Q: What is the starting design, and how does it sit? The target is a DUF3489 domain-containing protein from Alphaproteobacteria.

Target sequence: MSQMQKTETKMEPIRSEKIAAPRAGSKQAKLVAMLSRKNGITISKASEALGWQNHTTSATMTGLRKRGYEIERVDRDNKENIYVIRGETNASN

Starting minibinder sequence: DDDDDDIEEDIEIFEDIFEEFARENGDEPMNREFFRRLEDYLRRKNPRLYRKFRDFFDEILEML

Co-folded model of the target and the binder:
Amino acid sequence: MSQMQKTETKMEPIRSEKIAAPRAGSKQAKLVAMLSRKNGITISKASEALGWQNHTTSATMTGLRKRGYEIERVDRDNKENIYVIRGETNASN
Amino acid sequence: DDDDDDIEEDIEIFEDIFEEFARENGDEPMNREFFRRLEDYLRRKNPRLYRKFRDFFDEILEML
């Protein structure tokens, strides 16, 4: 019983609204949907779909990553990188 | 072309700044105040980068 588990597993209220969750139908929600497709999407394609500049799209992805979305960058040979959300990680089991 | 090469570098720098700001501000909700403060932080830290990301702040503040 004397394990040093000092994570103090916070009994904090389980209010998952600490993130400004994108409203359904918003451009941020559309971005999440495009990133959640099995093939993901490039920044250029997402920007076209949303009417955003590329930097706007990238910053939005950074905010999503901070909210807990696992956005993976897939490097491609002489092509734009693809970004994809991994829906769930089995490693956290 | 020049902007394309810079965008991936710009993304990395922006992510570093965002993460540093978020870490210093603890577990704050990502509301209007958060992003206004992040905007000011970025503008001071890297004004050139801020100009490239300015439309992001306009978009996010309109949605919140």

A: The binder lays its first and third helices against the target, mainly along the helical stretch from Asn54 to Lys66. The binder's Phe14, Phe18, Phe53 and Phe56 cover much of that stretch, with acidic side chains making polar contacts around them. All structures and binding effects here are computed, not measured.

Q: The first round puts aspartate in place of the binder's Glu8, which hydrogen-bonds to target Asn81, and isoleucine in place of Phe53, which rests on target His55 and Ala59. What happens?

A: Computed binding goes down, and the variant cannot be placed reliably. Shorter reach or the loss of a ring could be responsible, so the starting design remains the baseline.

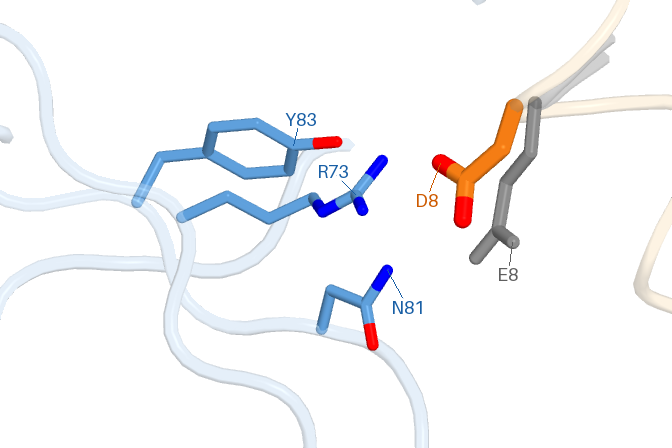
Aspartate in place of Glu8 near target Arg73, Asn81 and Tyr83, with old side chains gray, new ones orange and target residues blue. These views use one predicted model apiece and draw its polar contacts as dashes; some don't hold up in repeat predictions, and the text doesn't count them.

Q: What about methionine in place of both Ile11 and Phe14? The first touches target Ser58, the second target Ala59 and Thr62.

A: The pair is predicted to impair binding severely, leaving no dependable pose. Flexible methionines may fit the target helix less snugly than the stiffer originals.

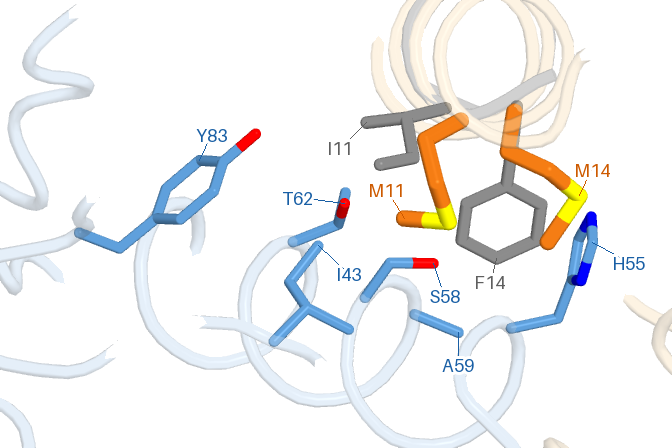
Methionines in place of Ile11 and Phe14, near target Ser58, Ala59 and Thr62.

Q: Next come leucine in place of Phe53, by target His55 and Ala59, and glycine in place of Glu59, which hydrogen-bonds to target Trp52 and touches Thr56.

A: Computed binding falls sharply, and the pose is uncertain. Glycine removes the bonding side chain and tends to loosen helices, a plausible but unisolated cause.

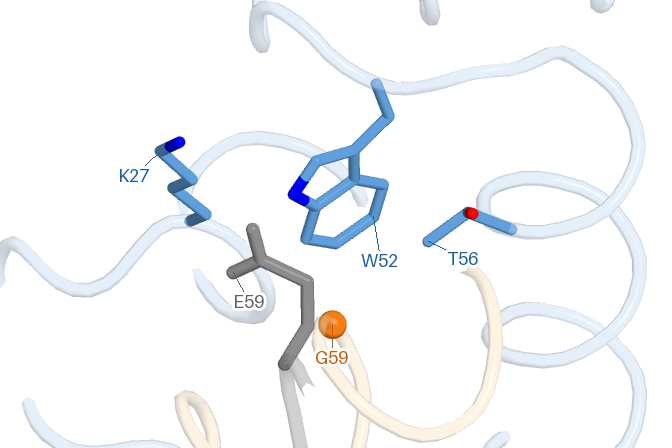
Glycine in place of Glu59, with target Lys27, Trp52 and Thr56.

Q: Phe56 lies across target Thr56, Ala59 and Thr60, while Ile60 just brushes target Gln28. How do leucine in place of Phe56 and histidine in place of Ile60 fare?

A: The variant is predicted to bind far more weakly, with no settled position. Those small target side chains may need a broad ring to cover them.

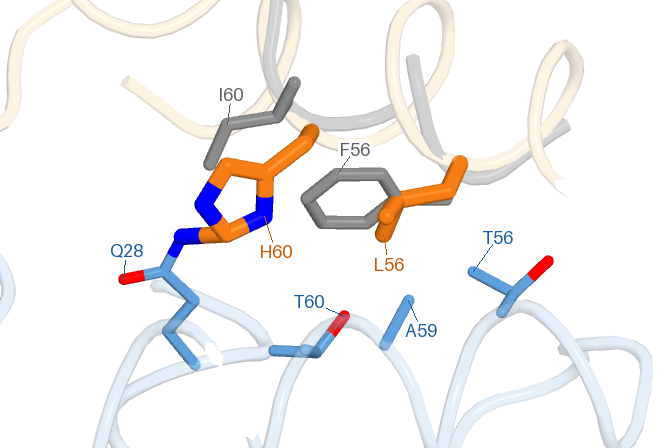
Leucine in place of Phe56 and histidine in place of Ile60, with target Gln28, Thr56, Ala59 and Thr60.

Q: And serine in place of that same Phe56, with asparagine in place of Glu59, the partner of target Trp52?

A: This is predicted to be harmful, and no trustworthy pose emerges. Both side chains shrink, probably giving up packing and polar reach together.

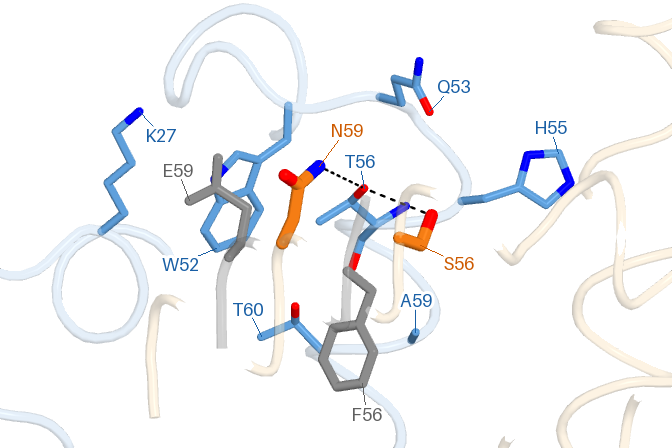
Serine in place of Phe56 and asparagine in place of Glu59, near target Trp52, Thr56, Ala59 and Thr60.

Q: Asp10 hydrogen-bonds to target His55, and Glu15 touches target Thr62 and forms a salt bridge with Arg65. What of glutamine in place of Asp10 and serine in place of Glu15?

A: Computed binding drops steeply, and the placement is unreliable. Two negative charges disappear, which may matter against a target rich in lysine and arginine.

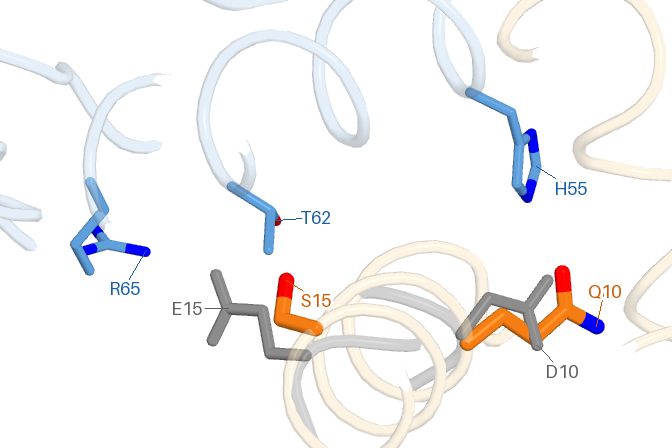
Glutamine in place of Asp10 and serine in place of Glu15, with target His55, Thr62 and Arg65.

Q: Now threonine goes in place of Ile7, which leans on target Asn54 and His55, and tyrosine in place of Pro29, a loop residue without lasting target contact.

A: Much weaker binding is predicted, again without a clear pose. Threonine offers less nonpolar surface, and removing proline could alter the loop.

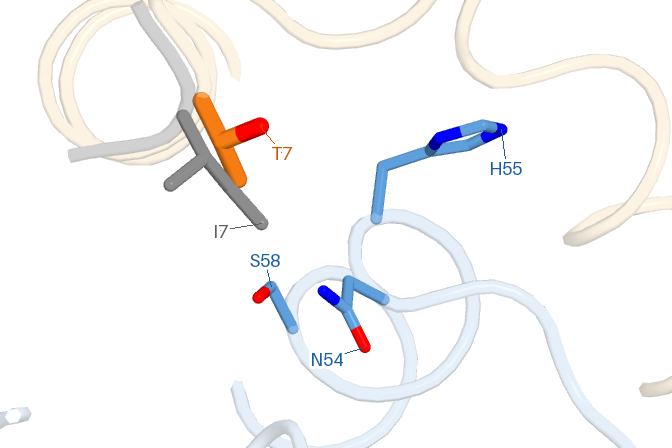
Threonine in place of Ile7, with target Asn54, His55 and Ser58.

Q: What about serine in place of Asp10, the partner of target His55, and threonine in place of Ile60, at the edge of target Gln28?

A: They are predicted to be very harmful, and the binder's position is unresolved. Serine may not reproduce the bond to the histidine, while threonine may weaken the binder's own packing. The baseline is still the starting design.

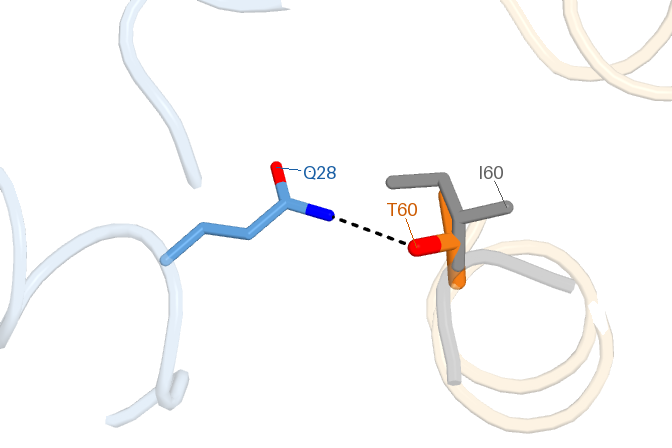
Threonine in place of Ile60, beside target Gln28.

Q: Asp55 only grazes target Gln53 and Thr56, and Met63 rests against target Gln28. What follows from glutamine in place of Asp55 and glutamate in place of Met63?

A: The pair is predicted to improve binding and enters the baseline. Gln55 hydrogen-bonds to target Thr56 and the backbone of Gly51 and Gln53, and touches Trp52. Glu63 hydrogen-bonds to target Gln28 and the backbone of Lys27. Long polar side chains seem to suit these exposed groups, although credit is shared. Elsewhere, Glu15 gains a hydrogen bond to target Thr62, while the binder's links to target Arg65, Arg73 and Asn81 lapse.

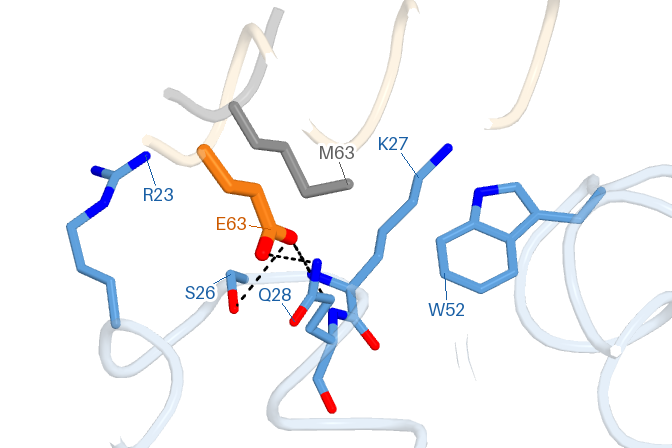
Glutamate in place of Met63, near target Ser26, Lys27 and Gln28.

Q: In this baseline, Glu19 forms a salt bridge with target Lys66. What about leucine in place of Glu19 and threonine in place of Glu63, with its bonds to target Lys27 and Gln28?

A: Computed binding declines, so neither is kept. Leu19 hardly reaches the lysine, and Thr63 holds target Gln28 but loses the backbone bond. Both changes remove an acid, and the lost polar contacts probably explain the decline.

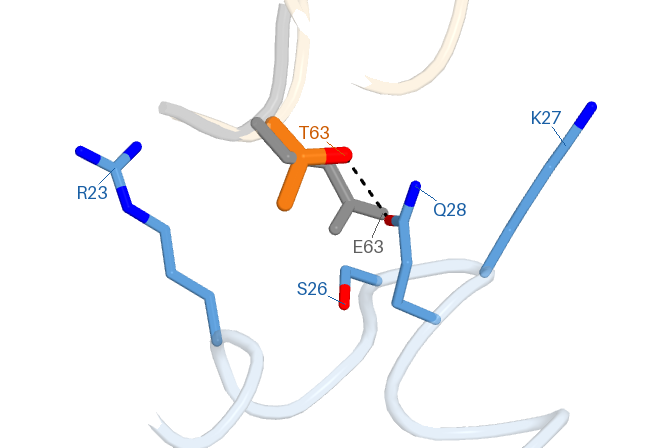
Threonine in place of Glu63, near target Ser26, Lys27 and Gln28.

Q: Next is tryptophan in place of Phe18, which touches target Thr62 and Lys66, with leucine in place of Phe53, over target His55 and Ala59.

A: This design is predicted to bind more tightly and becomes the baseline. Trp18 also covers target Gly63, where the absence of a side chain plausibly leaves room for a larger ring. Leu53 retains only target His55. Leucine is evidently acceptable here, which casts more suspicion on glycine in its earlier pairing.

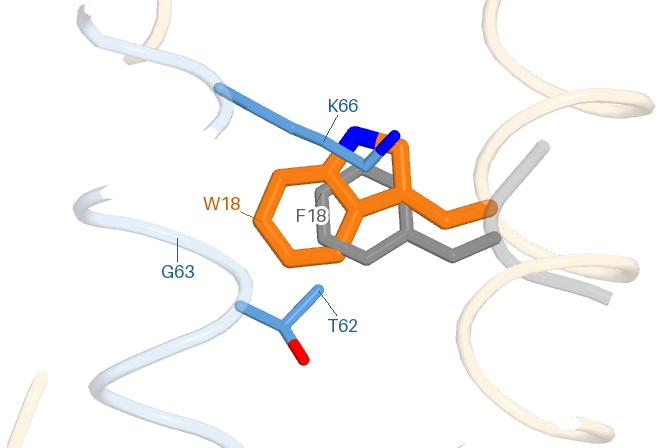
Tryptophan in place of Phe18, with target Thr62, Gly63 and Lys66.

Q: What about tyrosine in place of Ile7, beside target Asn54 and His55, and glutamine in place of Met30, a loop residue lying against target Gly63, Lys66 and Arg67?

A: Computed binding goes up, and both join the baseline. Tyr7 keeps the old contacts and adds target Ile43 and Ser58. Gln30 stays against target Gly63 and Arg67 and hydrogen-bonds to the glycine's backbone. Binder Phe56 also gains a backbone hydrogen bond to target Thr56. Wider coverage, the added bonds or both may account for the gain.

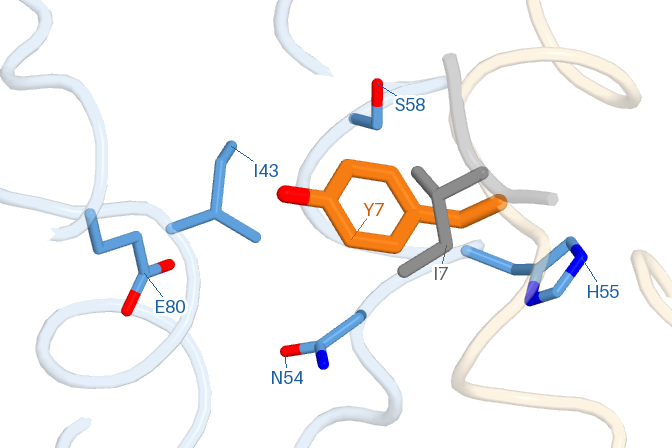
Tyrosine in place of Ile7, near target Ile43, Asn54, His55 and Ser58.

Q: Glu59 now pairs with target Lys27 as well as Trp52, and Glu19 still bridges to target Lys66. How do aspartate in place of Glu19 and tyrosine in place of Glu59 do?

A: They are predicted to impair binding. Asp19 preserves its salt bridge. Tyr59 touches target Lys27, Gln28 and Trp52 and bonds to the Gln28 backbone, but lacks glutamate's charge. Binder Glu63 loses its hydrogen bonds and Gln55 its bond to target Gly51, suggesting that the ring disturbs its neighbors.

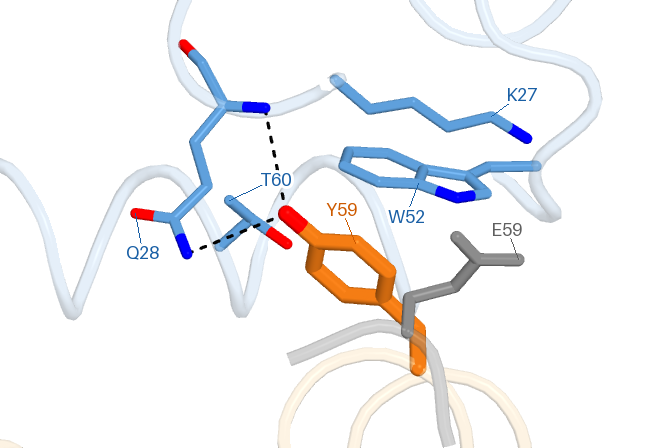
Tyrosine in place of Glu59, with target Lys27, Gln28, Trp52 and Thr60.

Q: And lysine in place of Glu8, now scarcely reaching target Asn81, with isoleucine in place of Phe56, which spans target Thr56, Ala59 and Thr60?

A: Computed binding plunges. Lys8 finds no stable partner, and Ile56 reaches only target Ala59. Binder Asp10 and Lys52 stop packing against target His55, and Gln55 loses target Gly51. The ring probably helps seat the whole interface, though the charge reversal may contribute.

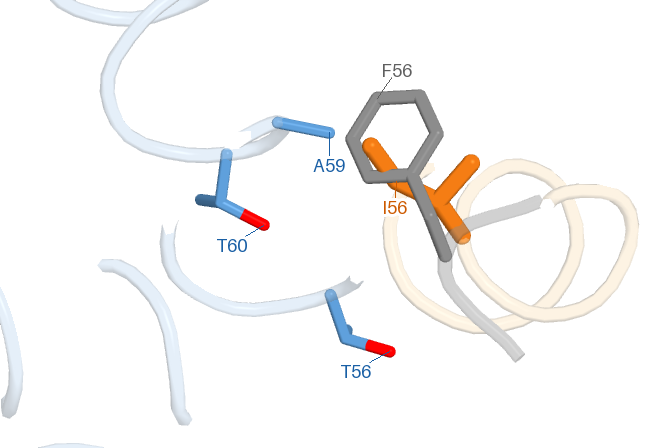
Isoleucine in place of Phe56, with target Thr56, Ala59 and Thr60.

Q: Suppose leucine goes in place of Glu15, on target Thr62, and isoleucine in place of Glu59, by target Lys27 and Trp52.

A: The variant is predicted to bind much more weakly. Leu15 merely skims target Thr62 and Lys66, and Ile59 touches the tryptophan without a hydrogen bond or salt bridge. Binder Gln30 and Phe56 also lose contacts. Nonpolar side chains seem poor substitutes for these acids.

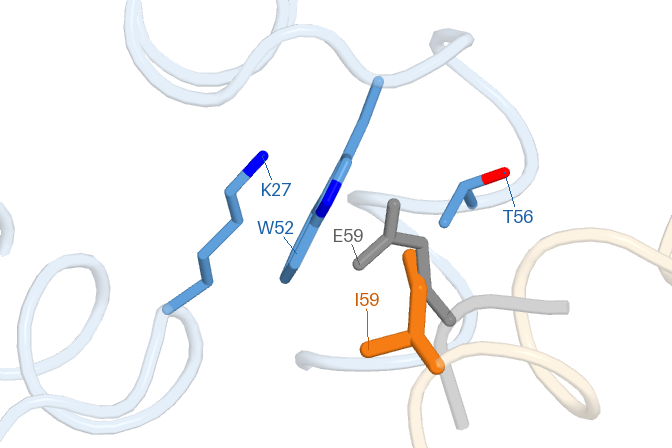
Isoleucine in place of Glu59, with target Lys27, Trp52 and Thr56.

Q: What of glutamate in place of Asp6, on the fringe of target His55, and leucine in place of Tyr7, which covers target Ile43, Asn54, His55 and Ser58?

A: Computed binding goes down heavily, and the binder docks differently. Glu6 has no consistent contact, while Leu7 lands on target Gln28, Gly63 and Leu64. Tyrosine may help fix the orientation, but the earlier isoleucine held the original pose, so the contacts don't fully explain the shift.

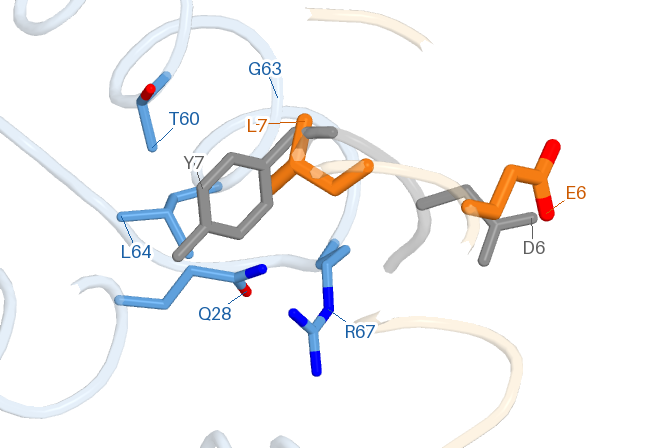
Leucine in place of Tyr7 and glutamate in place of Asp6, with the designs superimposed near target Gln28, Gly63 and Leu64.

Q: Then isoleucine in place of Phe14, on target Ala59, and leucine in place of Trp18, across target Thr62, Gly63 and Lys66?

A: That is predicted to impair binding greatly, and no credible pose remains. Smaller aliphatic side chains probably leave this shallow surface poorly covered.

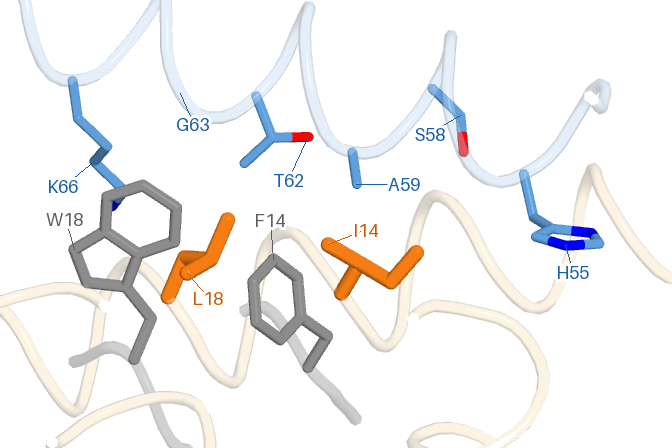
Isoleucine in place of Phe14 and leucine in place of Trp18, near target Ala59, Thr62, Gly63 and Lys66.

Q: Leucine goes in place of Glu15 again, by target Thr62, now with methionine in place of Glu63, which touches target Ser26 and bonds to Lys27 and Gln28.

A: The combination is predicted to be strongly harmful. Leu15 again makes only glancing contact, Met63 meets target Gln28 without hydrogen bonding, and binder Phe56 loses its backbone bond. Lost polar contacts are a likely cause, although Leu15, common to both pairings, could carry much of the cost.

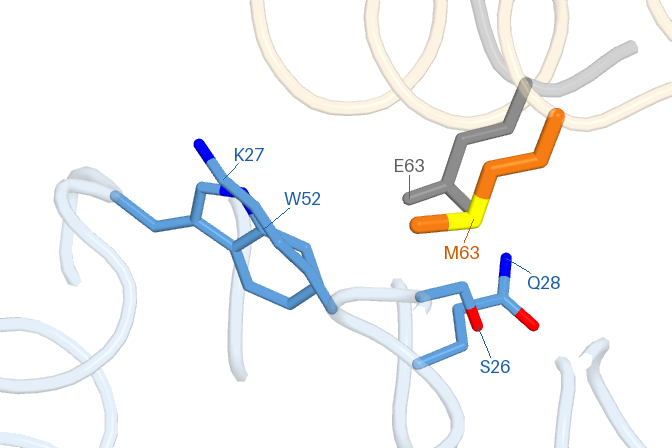
Methionine in place of Glu63, with target Ser26, Lys27, Gln28 and Trp52.

Q: What about alanine in place of Asp10, bonded to target His55, and leucine in place of Glu59, bonded to target Lys27 and Trp52?

A: Far weaker binding is predicted, in a different pose. Ala10 keeps no regular contact, and Leu59 moves onto target Ala59, Thr62, Gly63 and Lys66. The two acids likely help hold the binder in register.

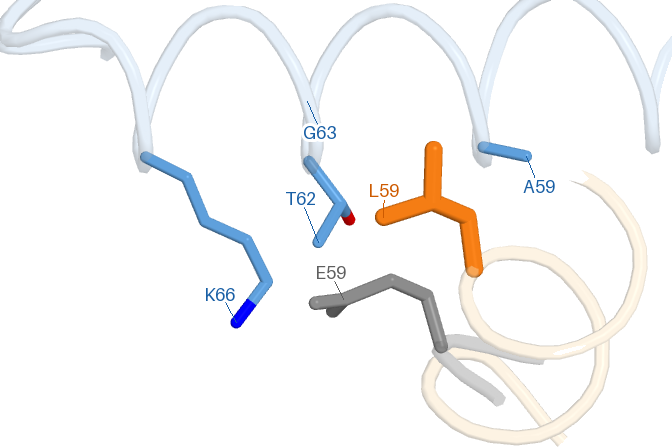
Leucine in place of Glu59, with the designs superimposed near target Ala59, Thr62, Gly63 and Lys66.

Q: Which design is best overall?

A: The baseline carrying Tyr7, Trp18, Gln30, Leu53, Gln55 and Glu63. It is predicted to bind far more tightly than the start, with a confidently modelled interface.

Final sequence: DDDDDDYEEDIEIFEDIWEEFARENGDEPQNREFFRRLEDYLRRKNPRLYRKLRQFFDEILEEL

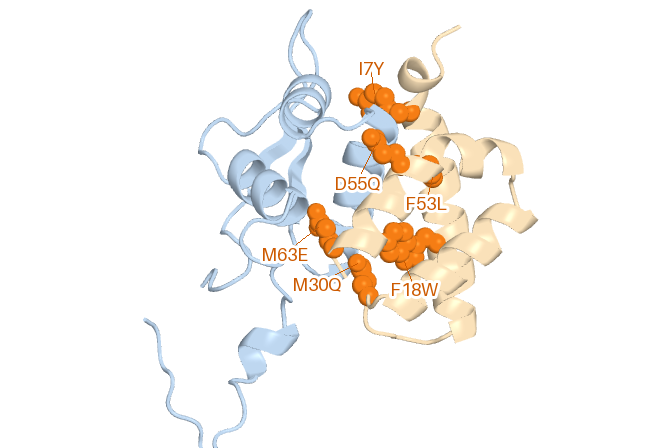
The final complex, with the target pale blue, the binder pale orange and side chains that differ from the start as orange spheres.

Q: What does this target want from a binder?

A: Mutations came in pairs, so individual roles are inferred, but the predictions favor aromatic rings along the target helix. The binder's Tyr7 covers the patch around target His55, Phe14 and Phe56 meet target Ala59, and Trp18 lies over target Gly63. Ile11 and Leu53 supply nonpolar packing beside them.

Around that core, the predictions favor polar side chains with enough reach. Among the binder's acids, Asp10 pairs with target His55, Glu15 sits on target Thr62, Glu19 pairs with target Lys66, and Glu59 and Glu63 engage target Lys27, Gln28 and Trp52. Glutamines at binder positions 30 and 55 bond to exposed target backbone.

The predictions argue against shrinking the rings at binder positions 7, 14, 18 and 56, and against trading those acids for neutral side chains, even bulky ones that touch more of the target.